# Reading an antibody interface with an acyl carrier protein

The target was an acyl carrier protein from Paenibacillus, possibly a single domain of a longer protein.

Target sequence: MTNEIEKQFIDMLHKELPGIEIEISMETNLIQAGVNSISFIKLVILIENEFNISFDEERLDISYFPTIKDIVGYIESELNKNNSLEKKNG

The binder was an antibody Fv, comprising heavy-chain (HC) and light-chain (LC) variable domains.

Starting sequences: VH: EVQLVQSGAEVKKPGSSVKVSCKASGYTSLLGSISWVRQAPGQGLEWMGEIILYYGLTYYAQKFQGRVTITADESTSTAYMELSSLRSEDTAVYYCAREVLPVGKFDEYWGQGTLVTVSS VL: NFMLTQPHSVSESPGKTVTISCTRSSGSIGDNSGQWYQQRPGSAPTTVIYRDSNRPSGVPDRFSGSIDSSSNSASLTISGLKTEDEADYYCQSPDDSLDSYVFGGGTKLTVL

Predicted starting complex, target first:
């Protein structure tokens, strides 16, 4: 389950952040990959478009996502939340 | 082709405000930001702030906090930077720059600069 | 908060190589977020290096960026100098503690 989201996210990073020289893994630190507090918001926009999700406003802070694993886990949580909402309303 | 066209030069008195516009032509997208950088005569570059267009989130250099306001009007593809309580040391060329987040490349566009002169 | 210190000026002959340094006063440089800007007289700046060592499209490969962790500095190296390289060069680094960016003081490159 998470493996497909992980692959999609890493593929997105390679497309959208060209020139990353480090090997990207689930343990990769976002700051080490060149994502600062301002550029994190730009990354969130890319994620929202790629996965068709919306970040909670209080989660627009890189401190909540020290590693790629943390942000992939959040993406999965948001996807599951959307599915649960659709079942209740649909 | 993206172009950023800034408003014309201004002469201001100390204590007043200036509002510089930065209009984008060509393709525009919410996947980007507008930043503002100034340069006093004979001096280096100074980052003032940035607006993330999609969220309308703004970030300001501490030096300008409380005096600078950056806004964007999506309907006219225009960003604005307003600097209040002007002093003679605010005399500078003010640049806007747009970063576009396209797939697989780094894209950046600069306006031509706007000279603001604050004279006593 | 921190300062980025650059030499005020450097000069070198056409065809030679020049290196412009950028030393960060506190906190680590080389976190894949550094940039270098070129500004020719009367023109807006343009980016020549992003994320420490990458070139935007259209920037010649004779421009390169590097990091020296031991001196906490970034370097812009221009090989095969041409007269059109005569410009001011600025390094830039984010300041995450203040949600902002800091420019170096700039270096005037003269190609003699």
């Amino acid at each position: 389950m998470t493996n497909e989201i992980e692959k999609q996210f890493i593929d997105m990073l390679h497309k959208e952040l060209p020139g990353i020289e480090i090997e990207i893994s689930m343990e990769t630190n976002l700051i080490q990959a060149g994502v600062n507090s301002i550029s994190f918001i730009k990354l969130v926009i890319l994620i929202e478009n790629e996965f068709n999700i919306s970040f909670d406003e209080e989660r627009l802070d890189i401190s909540y996502f020290p590693t790629i694993k943390d942000i992939v886990g959040y993406i999965e949580s948001e996807l599951n939340k959307n599915n649960s909402l659709e079942k209740k309303n649909g | 082709e993206v172009q950023l066209v800034q408003s014309g030069a201004e002469v201001k008195k100390p204590g007043s405000s200036v509002k510089v516009s930065c209009k984008a032509s060509g393709y525009t997208s919410l996947l980007g930001s507008i930043s503002w950088v100034r340069q006093a005569p004979g001096q280096g570059l100074e980052w003032m702030g940035e607006i993330i267009l999609y969220y309308g989130l703004t970030y300001y250099a501490q030096k300008f906090q409380g005096r600078v306001t950056i806004t964007a009007d999506e309907s006219t593809s225009t960003a604005y930077m307003e600097l209040s309580s002007l002093r003679s040391e605010d005399t500078a060329v003010y640049y806007c720059a747009r970063e576009v987040l396209p797939v697989g490349k780094f894209d950046e566009y600069w306006g031509q600069g706007t000279l603001v002169t604050v004279s006593s | 908060n921190f300062m980025l210190t650059q030499p005020h000026s450097v000069s070198e002959s056409p065809g030679k190589t020049v290196t412009i340094s950028c030393t960060r006063s506190s906190g680590s440089i080389g976190d894949n977020s550094g940039q270098w800007y070129q500004q020719r007289p009367g023109s807006a700046p343009t980016t020549v290096i992003y994320r420490d060592s990458n070139r935007p499209s259209g920037v010649p490969d004779r421009f390169s960026g590097s990091i020296d962790s031991s001196s906490n500095s970034a370097s812009l190296t221009i090989s095969g100098l041409k007269t059109e390289d005569e410009a001011d060069y600025y390094c830039q680094s984010p300041d995450d503690s203040l949600d902002s960016y800091v420019f170096g003081g700039g270096t005037k490159l003269t190609v003699l």

The site centred on a target helix presenting hydrophobic Ile38, Ile41 and Ile45 alongside charged Lys42 and Glu48. It extended to a second helix around Glu16 and to neighbouring loops.

Binder residues are always marked HC or LC below, and unmarked residues belong to the target. Numbering is sequential along each chain and follows no antibody scheme. Each candidate was compared with the parent sequence, meaning the best design at that point. All structures and binding effects were predicted by computation, not measured in a laboratory.

## 1. LC p.Pro94Leu

In CDR-L3, LC Pro94 rested against Asn36. Changing it to leucine made the modelled interaction much weaker, and the change was dropped. The candidate could not be placed reliably on the target, so its contacts offered no explanation.

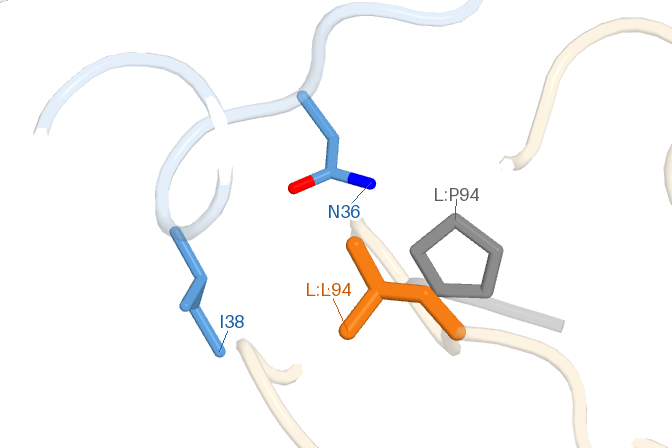
LC p.Pro94Leu near Asn36 and Ile38, with the old side chain gray, the new one orange and target residues blue. The close-ups each come from a single predicted structure, whose polar contacts are dashed; the discussion ignores those that don't recur across predictions.

## 2. LC p.Pro94Phe

The same proline beside Asn36 was next replaced with phenylalanine. The modelled interaction grew stronger, and this candidate became the parent sequence. LC Phe94 touched both Asn36 and Ile38, although LC Asp96 lost its packing against Asn36. The broad aromatic ring probably helped bury the hydrophobic side chain of Ile38.

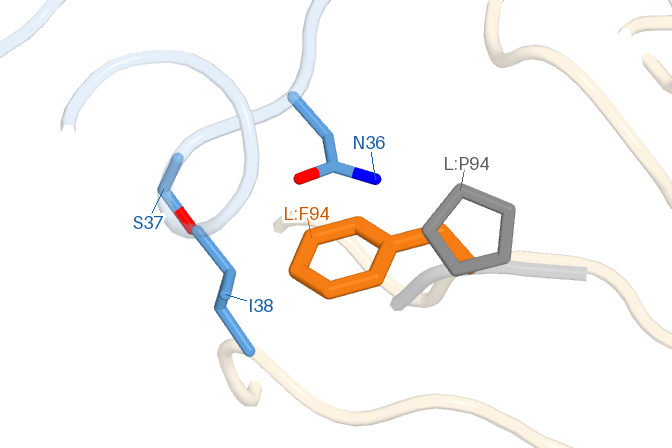
LC p.Pro94Phe with target Asn36, Ser37 and Ile38.

## 3. HC p.Pro102Ile

HC Pro102 in CDR-H3, which only grazed Leu46, became isoleucine. A stronger modelled interaction followed, and the change was carried forward. The isoleucine merely brushed Glu16 and Leu46, but HC Leu101 gained contact with Ile45, and HC Val103 with Met12 and Lys15. Three hydrogen bonds disappeared elsewhere. Removing proline's backbone constraint may have let the neighbouring residues settle more closely against the target.

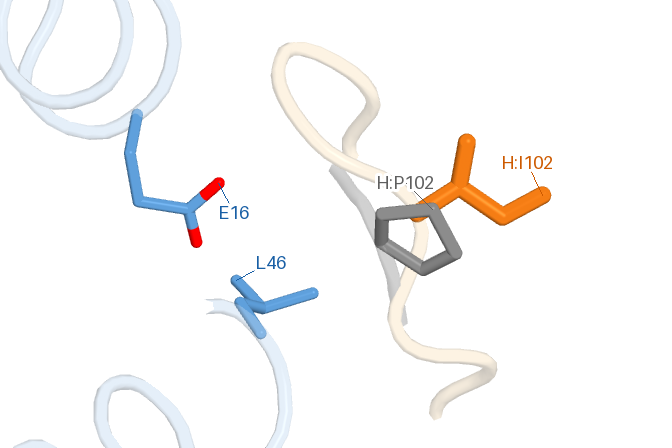
HC p.Pro102Ile beside target Glu16 and Leu46.

## 4. HC p.Tyr59Leu

Leucine replaced HC Tyr59, a CDR-H2 residue lying against Ile38. The modelled interaction became far weaker, so tyrosine stayed. Leucine still reached Ile38, while HC Ile52 lost contact with Lys42. The flat ring may have covered Ile38 better or supported the loop, though these modest differences did not fully explain so large an effect.

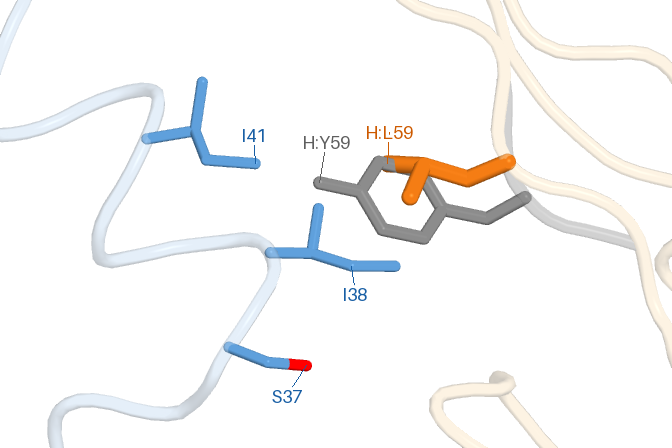
HC p.Tyr59Leu with target Ser37, Ile38 and Ile41.

## 5. HC p.Glu99Tyr

HC Glu99 in CDR-H3 formed a salt bridge with Lys42. With tyrosine there, the modelled interaction was weaker, and the candidate was set aside. Tyrosine hardly reached Lys42, and the binder shifted, gaining some CDR-H1 contacts while losing HC contacts with Ile41, Ile45 and Leu60. Both the missing negative charge and the added bulk could have contributed.

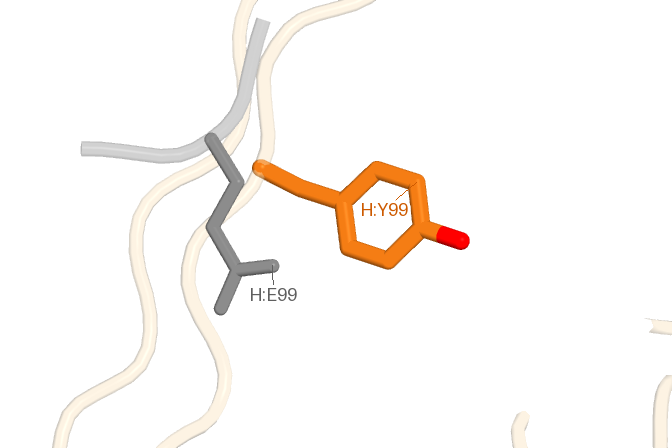
HC p.Glu99Tyr, with the old binder superimposed on the new pose.

## 6. LC p.Phe94Leu

This candidate exchanged LC Phe94, which touched Asn36 and Ile38, for leucine. The modelled interaction weakened, and phenylalanine was retained. Leucine kept only the Asn36 contact, and framework residue HC Trp47 also parted from Ile38. New contacts from LC Asp96 and LC Asp99 apparently could not compensate for a looser enclosure around Ile38.

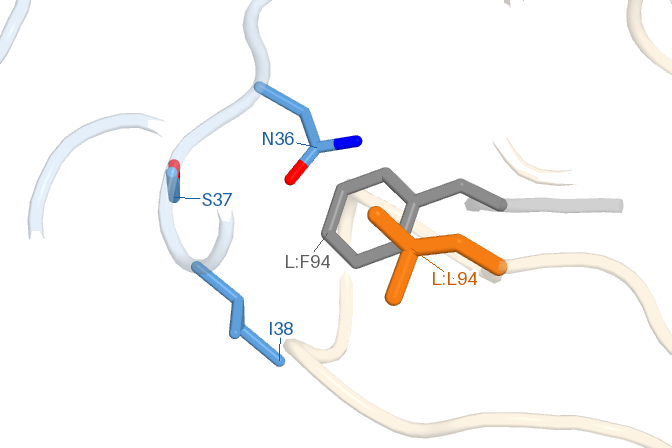
LC p.Phe94Leu near target Asn36, Ser37 and Ile38.

## 7. HC p.Ile52Leu

HC Ile52, nestled against Ile41 and Lys42 from CDR-H2, was changed to its isomer leucine. The modelled interaction was essentially unchanged, and the parent sequence stood. Leucine kept both contacts and added Ile38, while HC Leu101 reached Leu46. Either branched hydrophobic shape seemed to fit, and the extra contacts brought no clear benefit.

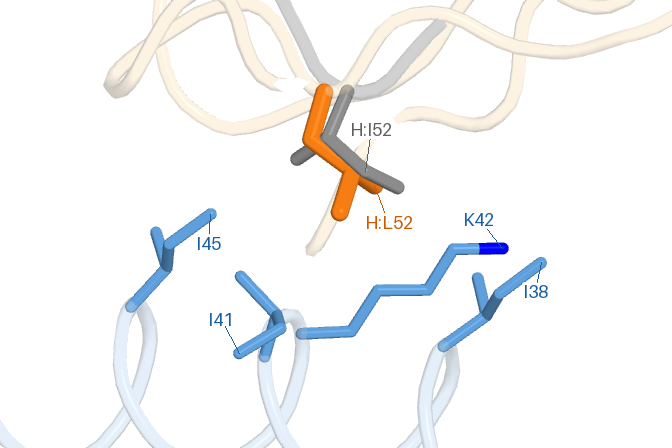
HC p.Ile52Leu among target Ile38, Ile41, Lys42 and Ile45.

## 8. LC p.Phe94Met

Methionine took the place of LC Phe94 against Asn36 and Ile38. This gave a weaker modelled interaction and was not kept. Methionine preserved both contacts, and LC Arg51 gained a salt bridge with Glu16, but HC Trp47 again lost Ile38. Phenylalanine's rigid ring may have organised this pocket in a way that neither methionine nor leucine could.

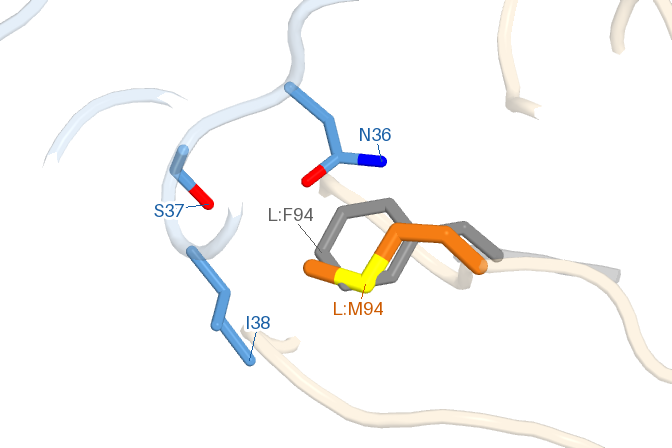
LC p.Phe94Met beside target Asn36, Ser37 and Ile38.

## 9. HC p.Tyr54Lys

In CDR-H2, HC Tyr54 leaned on Ile45. Substituting lysine strengthened the modelled interaction, and the change joined the parent sequence. Lysine maintained the Ile45 contact and added a salt bridge with Glu48. It probably suited this boundary because its hydrocarbon stem could lie on a hydrophobic surface while its positive tip met the carboxylate.

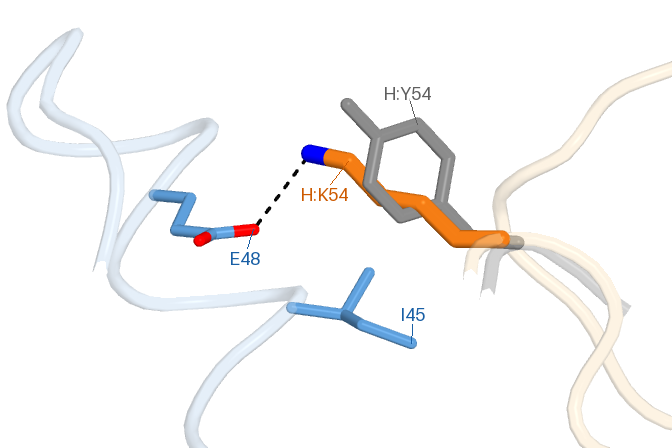
HC p.Tyr54Lys with target Ile45 and Glu48.

## 10. LC p.Asn54Tyr

LC Asn54 in CDR-L2 touched Pro18 and hydrogen-bonded to its backbone. Tyrosine here left the modelled interaction much weaker and was discarded. It found no stable target contact, and the binder moved. Although new contacts formed, HC Glu99 lost its salt bridge and HC Leu101 separated from Lys42 and Ile45. The ring was perhaps too large for a place that fitted a small amide.

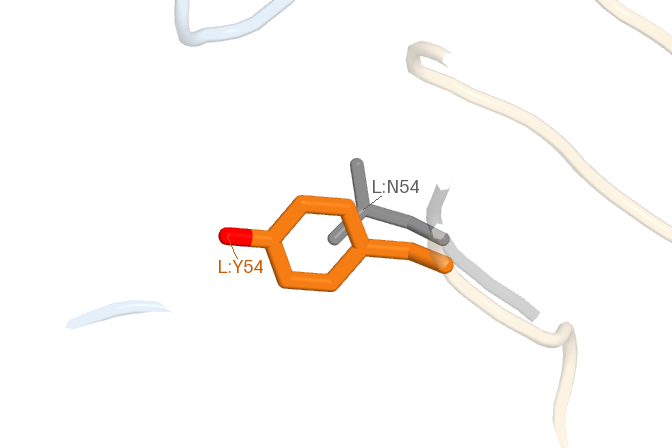
LC p.Asn54Tyr, with the old binder overlaid on the new pose.

## 11. LC p.Asp99Ile

LC Asp99 in CDR-L3, a hydrogen-bond partner of Ser37, became isoleucine. The modelled interaction held about level, so aspartate remained. Isoleucine lay against Ser37 and Ile38, and LC Arg51 gained a hydrogen bond to the Ala33 backbone. These gains may have balanced the lost bond.

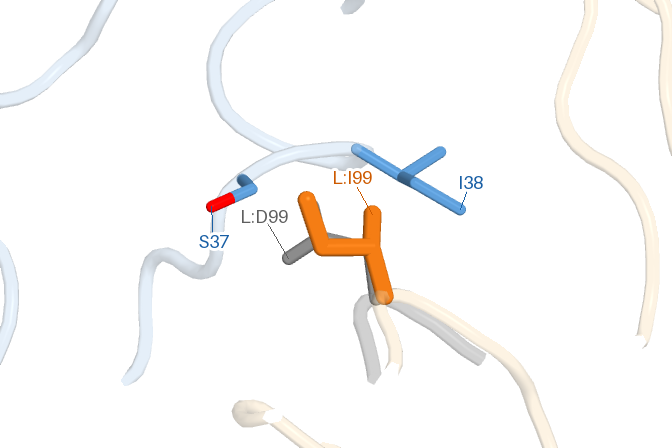
LC p.Asp99Ile near target Ser37 and Ile38.

## 12. HC p.Tyr55Phe

HC Tyr55 in CDR-H2 contacted Ile41, Ile45 and Leu60 and hydrogen-bonded to Glu48. Changing it to phenylalanine made little difference to the modelled interaction, and tyrosine was kept. The ring retained its hydrophobic partners and added Val44, but lost the hydrogen bond. This suggested that the hydroxyl was dispensable while the ring stayed in place.

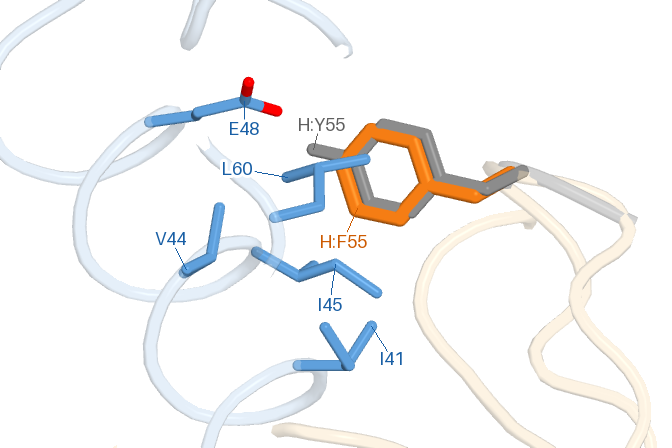
HC p.Tyr55Phe among target Ile41, Val44, Ile45, Glu48 and Leu60.

## 13. LC p.Asn32Leu

Leucine replaced LC Asn32 in CDR-L1, which skimmed Ile20, Ala33 and Gly34. The modelled interaction was about as strong as before, and the change was not adopted. Leucine settled against Gly34, while LC Tyr101 lost contact with Ile38. This peripheral position probably contributed little with either side chain.

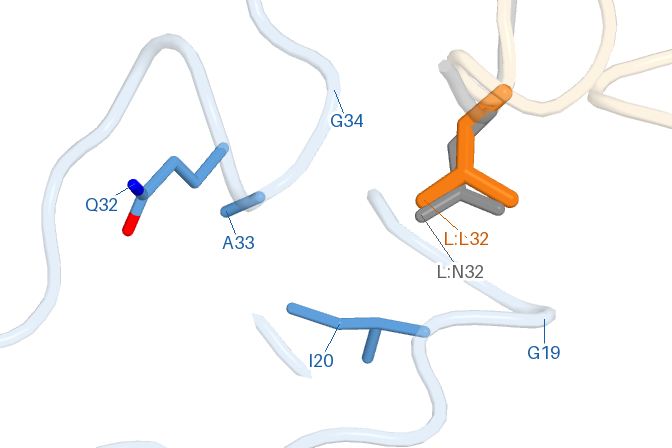
LC p.Asn32Leu near target Gly19, Ile20, Gln32, Ala33 and Gly34.

## 14. LC p.Asp99Thr

LC Asp99, still hydrogen-bonded to Ser37, was changed to threonine. No clear difference appeared in the modelled interaction, so the parent sequence was retained. Threonine touched Ile38, while LC Tyr101 lost that contact and LC Arg51 lost its hydrogen bond to the Gly34 backbone. As with isoleucine, the bond to Ser37 appeared replaceable.

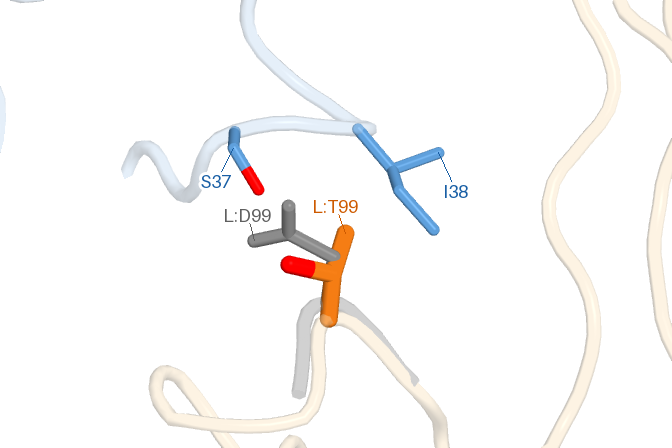
LC p.Asp99Thr beside target Ser37 and Ile38.

## 15. LC p.Tyr101Phe

LC Tyr101 in CDR-L3 sat against Ile38. With phenylalanine instead, the modelled interaction stayed much the same, and the change was not carried forward. The new ring only brushed Ile38, HC Trp47 lost contact there, and LC Arg51 lost its bond to Gly34. The contacts did not explain why these losses were tolerated.

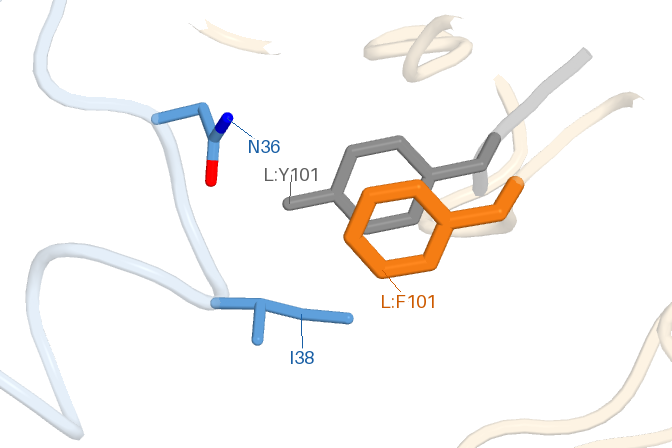
LC p.Tyr101Phe with target Asn36 and Ile38.

## What the predictions favored

The best design was candidate 9, which combined LC p.Pro94Phe, HC p.Pro102Ile and HC p.Tyr54Lys. Its modelled interaction was much stronger than the starting design's, and its interface was predicted with confidence.

Final sequences: VH: EVQLVQSGAEVKKPGSSVKVSCKASGYTSLLGSISWVRQAPGQGLEWMGEIILKYGLTYYAQKFQGRVTITADESTSTAYMELSSLRSEDTAVYYCAREVLIVGKFDEYWGQGTLVTVSS VL: NFMLTQPHSVSESPGKTVTISCTRSSGSIGDNSGQWYQQRPGSAPTTVIYRDSNRPSGVPDRFSGSIDSSSNSASLTISGLKTEDEADYYCQSFDDSLDSYVFGGGTKLTVL

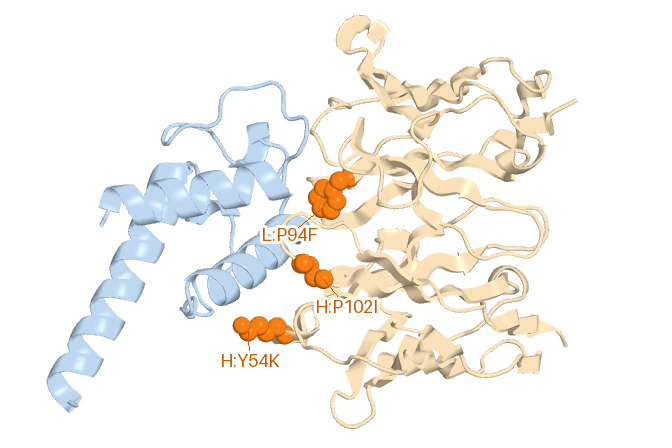
The whole final complex, with the target pale blue, the binder pale orange and side chains that differ from the start as orange spheres.

The predictions favored aromatic rings around Ile38, especially LC Phe94 and HC Tyr59, with HC Trp47 alongside. Further along the helix, HC Ile52, HC Tyr55, HC Leu57 and HC Leu101 provided hydrophobic cover for the Ile41 and Ile45 patch. Isoleucine was preferred to proline at HC 102, possibly through its effect on the loop. The charged target residues were best met by opposite charges: HC Glu50 and HC Glu99 at Lys42, and HC Lys54 at Glu48. Beside Pro18, the small, polar LC Asn54 was favored over tyrosine.

The substitutions tried at HC 52, HC 55, LC 32, LC 99 and LC 101 were tolerated without clear gain. The predictions argued against exchanging the rings at LC 94 or HC 59 for aliphatic side chains, giving up the HC Glu99 salt bridge, or placing a bulky ring at LC 54.